# Shaping an antibody interface on the ribonuclease P protein

The surface that this antibody Fv covers on the protein component of bacterial ribonuclease P is mostly helical, with acidic and basic side chains set among small hydrophobic ones.

Target sequence: MKGFRLEKRRILGGRNEFNEIFNHGRRVSSKHFLLLTQKAEESKFAFTVSRKIGGAVRRNFAKRRLREILRLNQERLPEKIHIILQAKPGFERTNFELLSEEFVVLLKKIKPIN

Starting antibody: VH: EVQLEQSGAELMKPGASVKISCKATGYTFTDSTMEWIKQRPGHSLEWIGEIFPDDGQTYYNEKVKGKVTFTADASSNTAYMQLSSLTSEDSAVYYCARGLVFRAYWGQGTTLTVSS VL: DIELTQSPATLSVTPGDSVSLSCRASQSVYRFLHWYQQKSHESPRLLIKYASMLLSGIPSRFSGSGSGTDFTLSINSVETEDFGVYFCQQDKSLPYTFGGGTKLDIK

Computed backbone of the complex, before any changes:
């Protein structure tokens, strides 16, 4: 399924922004994802892949799938929030539909739907 | 193959309670939400709510607040929906369905008849 | 609650006709709109997810289009097995909701 593009302005830019969320953000995890969130004035996100997944080829594949899952679900995300999304070990070997379901379930845990 | 097998038809009197089961096979039960849907004769489908078997978290449609309770038993791969204080308005077919991305998988339905 | 309005309520056609079924949402559901078919005494069958993504095993004569508030399910050259009721459903916002349905009848 083709969805909306991830706009470049919605990507977390600085190392300071990343470290702030990584160190102080609210943590929610699932089998294959770690999600870190922090309230903000705008909506921005970043991706990271666990080094335990393996070498550059596997991590790049995982990163591409991670971006696609977020792109297809970006309108489900809460507003005014910074998000870091990490792929955990095993992600790269898991069926895309299973990962997509896991992600949507994870999002329900961080934002009550009104 | 993914299958959701629901308990059989129920004939109940007003004021009673009933518990409908949905046994899941063919996938890891705790990986997905289980949704419950009501369909009265000649009416559309109505989403009742969902349970996530992994941690027991539930969401209920406000319209069924106080009427319905969901539970899940991971050891038997079975989700349950209990309806209380039955009235004729509860007469319907009730479906379980694997949630969200996997909503292609539905149980066969359980017919509940509440007769005064 | 997001209300989904389906039209027409009933559509009578002859096999071989092409049809379009409408679903309109009371507020944007983006692409989080899905289509089901239900035959008498059966569970709903998912045909299309995310407005336009045809499920594996569903005939290619089915297609979906739209986003936001206006959605269409199209059946090119209706076959006898296609008669039944069609529902749209949104999962953008809780509570999830279904449309009232469109009954596709043989003329």
């Amino acid at each position: 399924m083709k969805g909306f593009r991830l706009e470049k302005r919605r990507i977390l830019g600085g190392r300071n922004e990343f470290n702030e969320i990584f160190n102080h953000g609210r943590r929610v995890s699932s089998k294959h994802f770690l999600l870190l969130t922090q309230k903000a004035e705008e909506s921005k996100f970043a991706f990271t892949v666990s080094r335990k997944i393996g070498g550059a080829v596997r991590r790049n594949f995982a990163k591409r799938r991670l971006r696609e899952i977020l792109r297809l679900n970006q309108e489900r995300l809460p507003e005014k929030i910074h998000i870091i999304l990490q792929a955990k070990p095993g992600f790269e070997r898991t069926n895309f539909e299973l990962l997509s379901e896991e992600f949507v379930v994870l999002l329900k845990k961080i934002k009550p739907i009104n | 193959e993914v299958q959701l097998e629901q308990s059989g038809a129920e004939l109940m009197k007003p004021g009673a309670s009933v518990k409908i089961s949905c046994k899941a096979t063919g996938y890891t039960f705790t990986d997905s939400t289980m949704e419950w849907i009501k369909q009265r004769p000649g009416h559309s489908l109505e989403w009742i709510g969902e349970i996530f078997p992994d941690d027991g978290q539930t969401y209920y449609n406000e319209k069924v607040k106080g009427k319905v309770t969901f539970t899940a038993d991971a050891s038997s791969n079975t989700a349950y929906m209990q309806l209380s204080s039955l009235t004729s308005e509860d007469s319907a077919v009730y479906y379980c369905a694997r949630g969200l991305v996997f909503r292609a998988y539905w149980g066969q339905g359980t017919t509940l008849t509440v007769s005064s | 609650d997001i209300e989904l309005t389906q039209s027409p309520a009933t559509l009578s056609v002859t096999p071989g006709d092409s049809v379009s079924l409408s679903c309109r949402a009371s507020q944007s559901v983006y692409r989080f709109l899905h289509w089901y078919q239900q035959k008498s005494h059966e569970s709903p069958r998912l045909l299309i997810k995310y407005a336009s993504m045809l499920l594996s095993g569903i005939p290619s004569r089915f297609s979906g289009s739209g986003s936001g508030t206006d959605f269409t399910l199209s059946i090119n050259s209706v076959e006898t097995e296609d008669f039944g009721v069609y529902f749209c459903q949104q999962d953008k916002s809780l509570p999830y909701t279904f449309g009232g349905g469109t009954k596709l009848d043989i003329k």

All structures and changes in binding described here are computed predictions, not laboratory measurements. Numbering is sequential along each chain rather than following an antibody convention. Antibody residues are labelled heavy or light, and unlabelled residues belong to the target. Each mutant is built on, and compared with, the best design so far, called the reference.

## 1. Heavy Phe52→Ile

Heavy Phe52, in CDR-H2, rests against Val105. Its mutation to isoleucine is predicted to stabilize the complex, and the mutant becomes the reference. Isoleucine keeps the Val105 contact, while heavy Tyr59 gains packing against Lys108. A smaller hydrophobic side chain may let the loop settle closer.

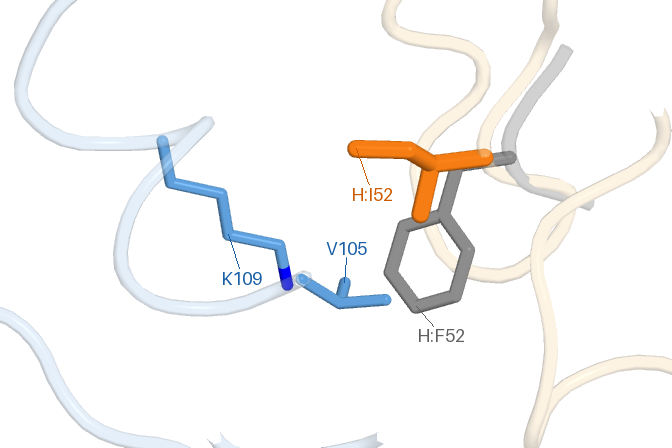
Heavy Phe52→Ile beside Val105 and Lys109, with the old side chain gray, the new one orange and target residues blue. Here and below, any dashes link polar atoms that lie close in one sampled model; the discussion ignores those that don't recur across predictions.

## 2. Heavy Gln57→Lys / heavy Leu100→Pro / light Leu94→Tyr

Heavy Leu100, in CDR-H3, lies against Glu101 and Val104, whereas heavy Gln57 and light Leu94 make no lasting contact. In this mutant, modelled binding is stronger, and all three mutations are carried forward.

The proline extends the packing to Val105 and Lys108. The new tyrosine hydrogen-bonds to Lys108, and the new lysine to its backbone. Heavy Ile52 moves from Val105 to Lys108, while heavy Asp55 loses its salt bridge to Lys109 and heavy Tyr59 its packing. Convergence on Lys108 plausibly explains the gain, though no single mutation can be credited.

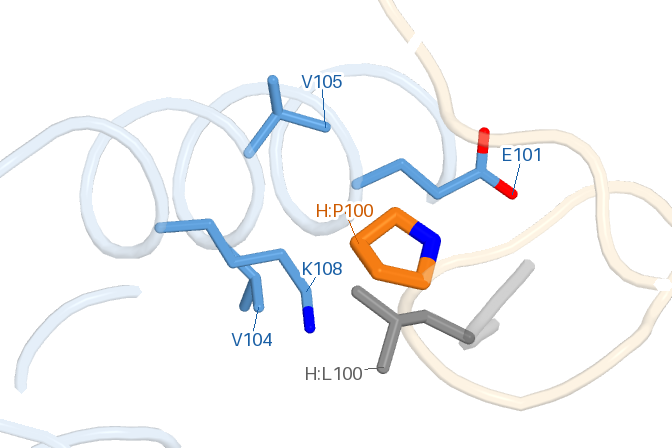
Heavy Leu100→Pro with Glu101, Val104, Val105 and Lys108.

## 3. Light Phe32→Gly

Light Phe32, in CDR-L1, covers Glu75 and Arg76. The glycine form is expected to grip the target about as tightly, and the reference stands. The position loses contact, and light Asp91 loses its backbone hydrogen bond to Arg76. The contacts do not explain why this costs so little.

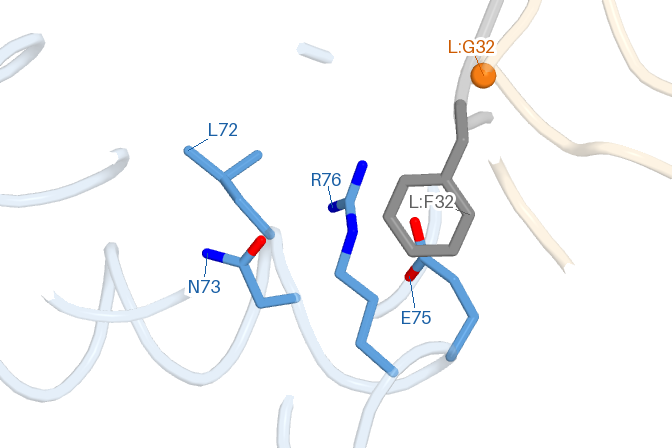
Light Phe32→Gly with Leu72, Asn73, Glu75 and Arg76.

## 4. Heavy Thr33→Asp / heavy Pro100→Val / light Asp91→Leu

Heavy Thr33 grazes Val105, heavy Pro100 lies along the helix from Glu101 to Lys108, and light Asp91 holds Arg76 by a salt bridge and a backbone hydrogen bond. According to the prediction, this mutant is far worse at holding the target, and it is discarded.

The valine trades the proline's packing for a backbone hydrogen bond to Glu101, and the leucine keeps only the backbone bond to Arg76. The new aspartate pairs with Lys108 but sits near the like-charged Glu101, and light Tyr96 releases Lys108. Lost packing and poorer charge matching probably both contribute.

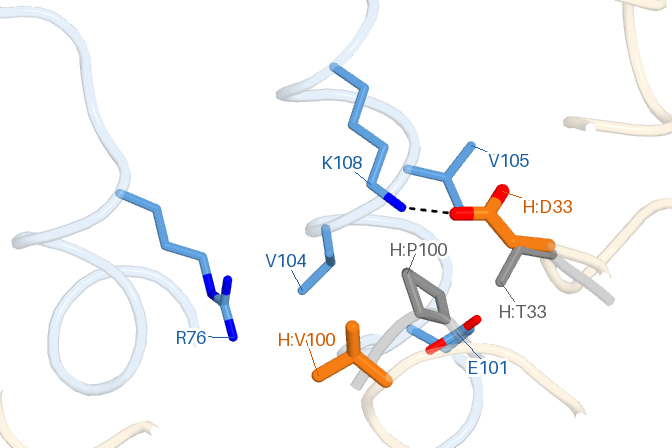
Heavy Pro100→Val / heavy Thr33→Asp with Arg76, Glu101, Val104, Val105 and Lys108.

## 5. Heavy Asp54→Trp / heavy Pro100→Trp / light Tyr50→Trp

Heavy Asp54 forms a salt bridge with Lys109, heavy Pro100 sits on the helix, and light Tyr50 brushes Arg76. The three tryptophans greatly destabilize the modelled complex and are not kept. No reliable pose emerges, so new contacts cannot be assigned. Excess bulk, perhaps at the closely packed heavy position 100, is a possible cause.

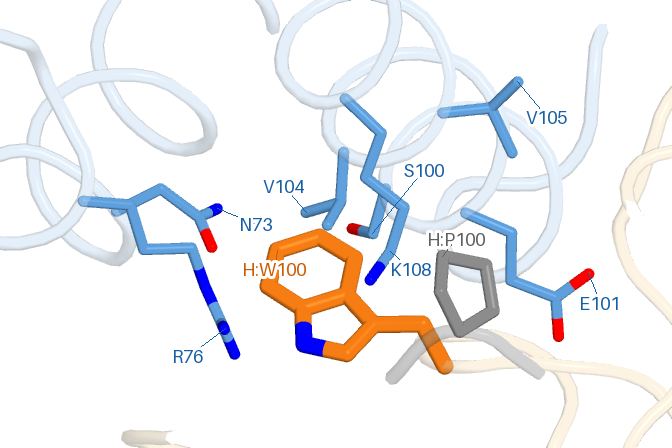
Heavy Pro100→Trp, overlaid on the reference pose, with Asn73, Arg76, Ser100, Glu101, Val104, Val105 and Lys108.

## 6. Heavy Asp54→Asn

Heavy Asp54, in CDR-H2, both lies against Lys109 and pairs with its charge. With asparagine, predicted binding is about as strong as in the reference, which is retained. A hydrogen bond to Lys109 replaces the salt bridge, suggesting that a neutral polar partner suffices here.

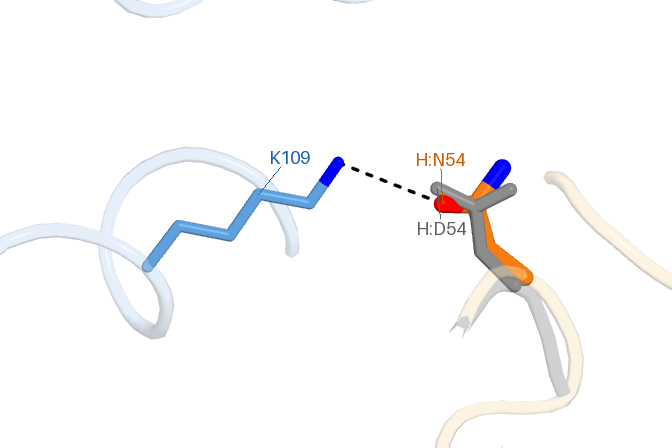
Heavy Asp54→Asn with Lys109.

## 7. Heavy Arg98→Tyr / heavy Phe102→Leu / light Tyr30→Leu

Heavy Arg98 makes a salt bridge to Glu101, heavy Phe102 skims Glu97 and Glu101, and light Tyr30 leans on Phe4 and Glu75. This form is predicted to grip much less tightly and is set aside.

Heavy Tyr98 and light Leu30 make no stable contact, although heavy Leu102 forms a backbone hydrogen bond to Glu101. Heavy Pro100, itself unchanged, loses Val104, Val105 and Lys108, so the damage may partly reflect an unseated CDR-H3.

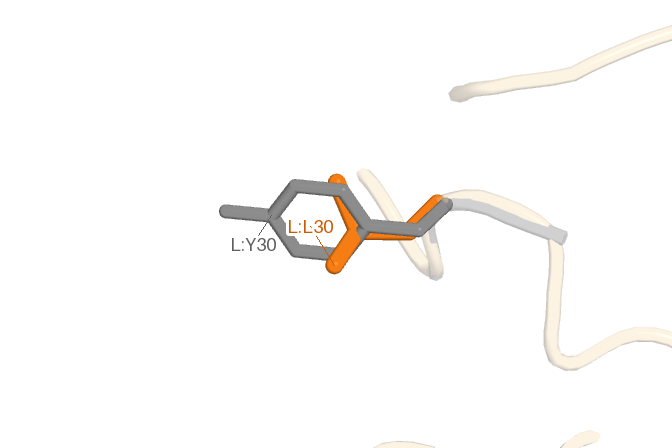
Light Tyr30→Leu, with the reference overlaid on the new pose and no target residue near enough to draw.

## 8. Heavy Asp31→Arg / light Arg31→Pro / light Lys92→Arg

Light Arg31 rests on Phe4. Heavy Asp31 only just reaches Lys31 and Val105, as light Lys92 does Glu75 and Arg76. The prediction makes this mutant neither clearly better nor worse at holding the target, so the reference stays.

Light Pro31 contacts Met1 and Phe4, light Arg92 forms a salt bridge with Glu75, and heavy Tyr59 bonds to the Lys108 backbone. However, heavy Arg31 approaches the positive Lys31, and light Tyr30 leaves Glu75. The gains and losses may cancel.

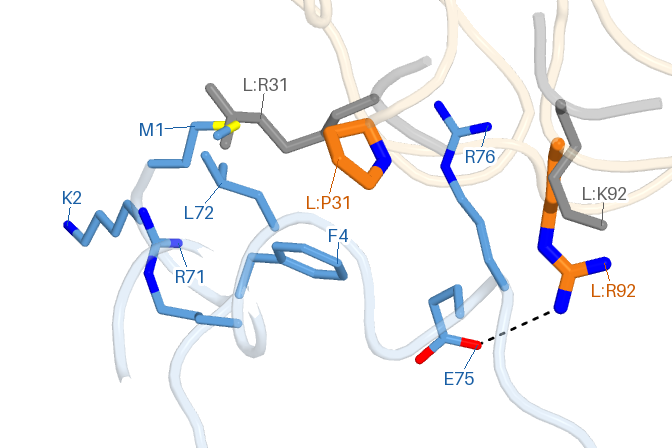
Light Arg31→Pro / light Lys92→Arg among target residues including Met1, Phe4, Glu75 and Arg76.

## 9. Heavy Ser32→Tyr

Heavy Ser32, in CDR-H1, makes marginal contact with Val105. Tyrosine stabilizes the computed complex and enters the reference. It reaches Leu98, Glu101 and Val105, all only lightly. The larger side chain may fill space beside the helix, although such faint contacts explain the gain only in part.

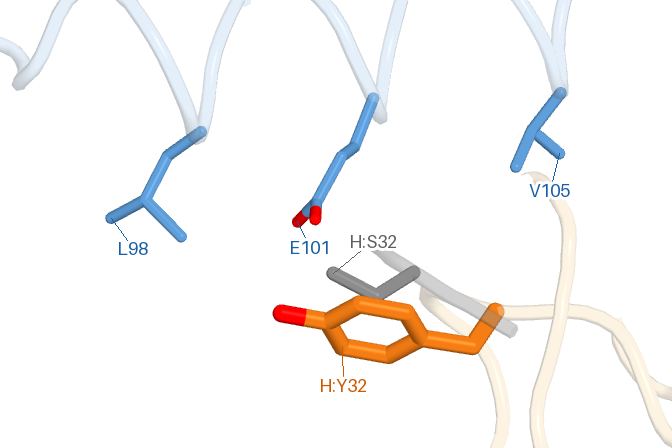
Heavy Ser32→Tyr with Leu98, Glu101 and Val105.

## 10. Heavy Ile52→Leu / light Tyr30→Gly / light Tyr94→Met

Heavy Ile52 lies against Lys108 and Lys109, light Tyr30 covers Glu75, and light Tyr94 hydrogen-bonds to Lys108. Predicted binding in this mutant is far weaker, and the reference is kept.

The leucine contacts Val105 and Lys109 but not Lys108, while the methionine and glycine scarcely reach Lys108 and Glu75, respectively. Heavy Glu50 loses its packing against Lys108, and heavy Lys57 its bond to the Lys109 backbone. Loosening around Lys108 probably outweighs a salt bridge regained between heavy Arg98 and Glu101.

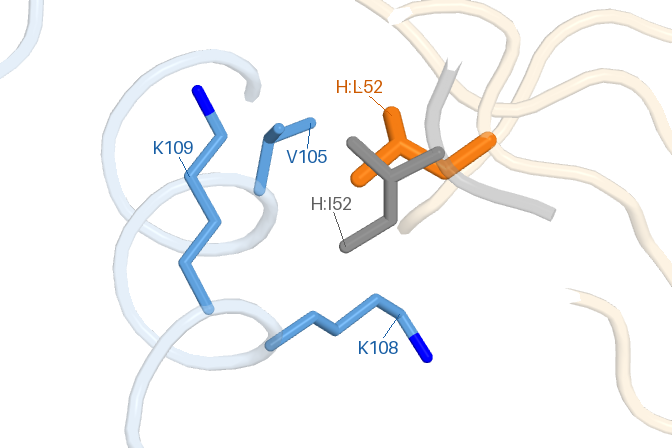
Heavy Ile52→Leu with Val105, Lys108 and Lys109.

## 11. Heavy Pro53→Val / heavy Phe102→Tyr / heavy Arg103→Phe

Heavy Phe102 grazes Glu101, and the other two residues have no persistent contact. This form is predicted to grip more tightly and becomes the reference.

Heavy Tyr102 packs against Glu101 and hydrogen-bonds to it, while the new valine and phenylalanine remain out of contact. Heavy Thr33 now meets Lys108, and heavy Tyr59 bonds to that residue's backbone. A hydroxyl offered to a carboxylate is an attractive explanation, but the other mutations may help by shaping their loops.

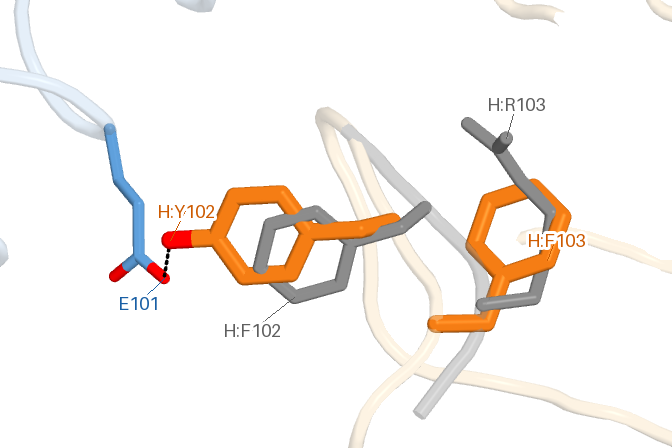
Heavy Phe102→Tyr / heavy Arg103→Phe with Glu101.

## 12. Heavy Asp54→His / heavy Arg98→Lys / light Tyr30→Arg

Heavy Asp54 pairs with Lys109, heavy Arg98 now only brushes Glu101, and light Tyr30 rests on Glu75. By prediction, these mutations make the antibody worse at holding the target, and they are dropped.

Heavy Lys98 and light Arg30 form salt bridges with Glu101 and Glu75, respectively, but the histidine hardly reaches Lys109. Heavy Lys57, heavy Tyr59 and heavy Tyr102 lose hydrogen bonds, and heavy Asp31 nears the like-charged Glu102. New ion pairs apparently fail to repay these losses.

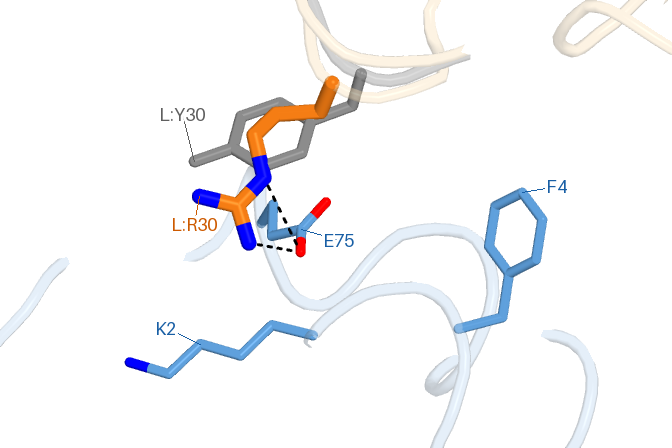
Light Tyr30→Arg with Lys2, Phe4 and Glu75.

## 13. Light Tyr30→Phe

Light Tyr30 lies against Glu75. Removing its hydroxyl leaves the predicted stability essentially unchanged, and the reference keeps tyrosine. Phenylalanine makes the same contact, which suggests that the ring supplies it.

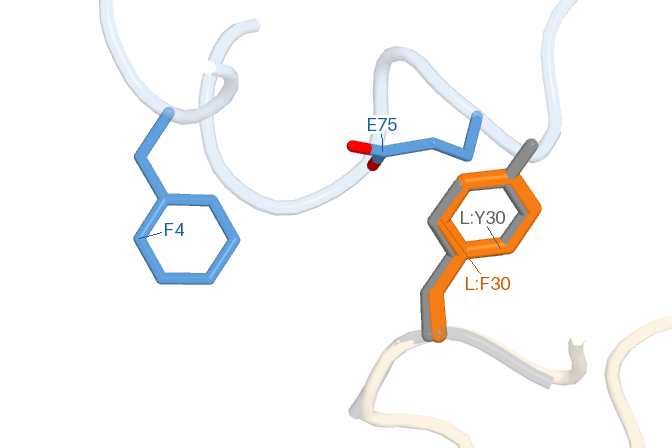
Light Tyr30→Phe with Phe4 and Glu75.

## 14. Heavy Asp54→Phe / heavy Arg98→Thr / light Tyr50→Trp

Heavy Asp54 pairs with Lys109, heavy Arg98 skims Glu101, and light Tyr50, in CDR-L2, rests on Met1. Modelled binding is far weaker than in the reference, and the mutant is discarded.

The pose shifts, with the tryptophan on Ser100 and the threonine out of contact. The phenylalanine touches Lys109 without pairing its charge, and the hydrogen bonds to the Lys108 and Lys109 backbones disappear. Added bulk may displace the antibody, but the individual effects cannot be separated.

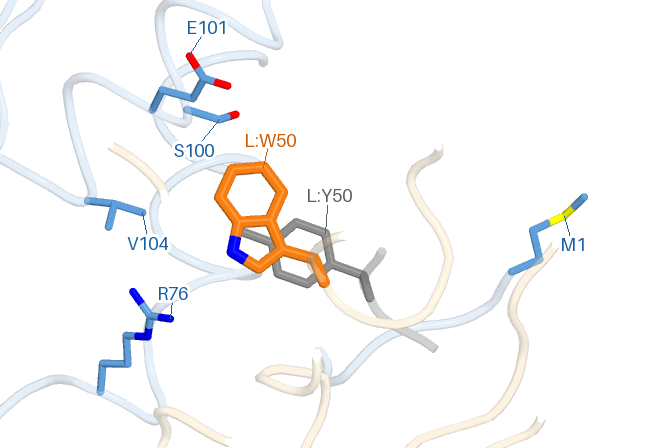
Light Tyr50→Trp with Met1, Arg76, Ser100, Glu101 and Val104.

## 15. Heavy Thr28→Asn / light Met53→Ile / light Asp91→Asn

Heavy Thr28 has no regular partner, light Met53 touches Met1, and light Asp91, in CDR-L3, pairs with Arg76. This form is expected to grip less tightly and is not adopted.

Light Asn91 keeps the backbone hydrogen bond to Arg76 but loses the salt bridge. Neither of the other new residues engages the target, and heavy Tyr102 loses its packing against Glu101. The missing charge is a plausible contributor, consistent with mutant 4, though neither mutant isolates it.

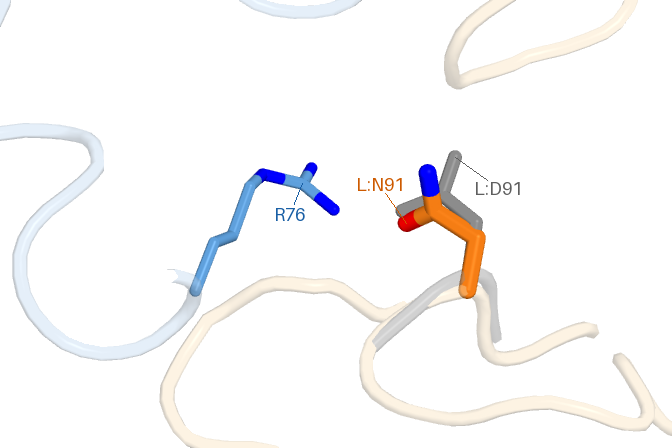
Light Asp91→Asn with Arg76.

## What the target wants from a binder

The best design is mutant 11, which has a confidently modelled interface and is predicted to bind far better than the starting antibody. It carries Ser32→Tyr / Phe52→Ile / Pro53→Val / Gln57→Lys / Leu100→Pro / Phe102→Tyr / Arg103→Phe in the heavy chain and Leu94→Tyr in the light chain.

Final antibody: VH: EVQLEQSGAELMKPGASVKISCKATGYTFTDYTMEWIKQRPGHSLEWIGEIIVDDGKTYYNEKVKGKVTFTADASSNTAYMQLSSLTSEDSAVYYCARGPVYFAYWGQGTTLTVSS VL: DIELTQSPATLSVTPGDSVSLSCRASQSVYRFLHWYQQKSHESPRLLIKYASMLLSGIPSRFSGSGSGTDFTLSINSVETEDFGVYFCQQDKSYPYTFGGGTKLDIK

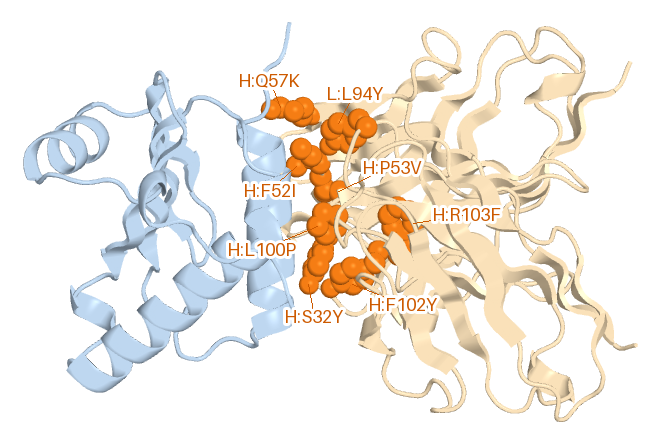
The final complex, with the target pale blue, the antibody pale orange and side chains that differ from the start as orange spheres.

The predictions favor an interface centred on Lys108, with a salt bridge from heavy Glu50, hydrogen bonds from light Tyr94 and light Tyr96, and compact hydrophobic packing from heavy Ile52 and heavy Pro100. The proline also covers Val104 and Val105, while heavy Lys57 and heavy Tyr59 bond to the target backbone. Lys109 suits a small polar partner at heavy position 54, and tyrosines are favored near Glu101 at heavy positions 32 and 102. In the light chain, the preference is for an acid at position 91 facing Arg76 and an aromatic ring at position 30 against Glu75, whereas the ring at position 32 appears dispensable.

The predictions disfavor combinations that put large aromatics at heavy positions 54 or 100 or tryptophan at light position 50, remove the charge facing Arg76, or loosen the packing and hydrogen bonds around Lys108, even when new salt bridges form elsewhere.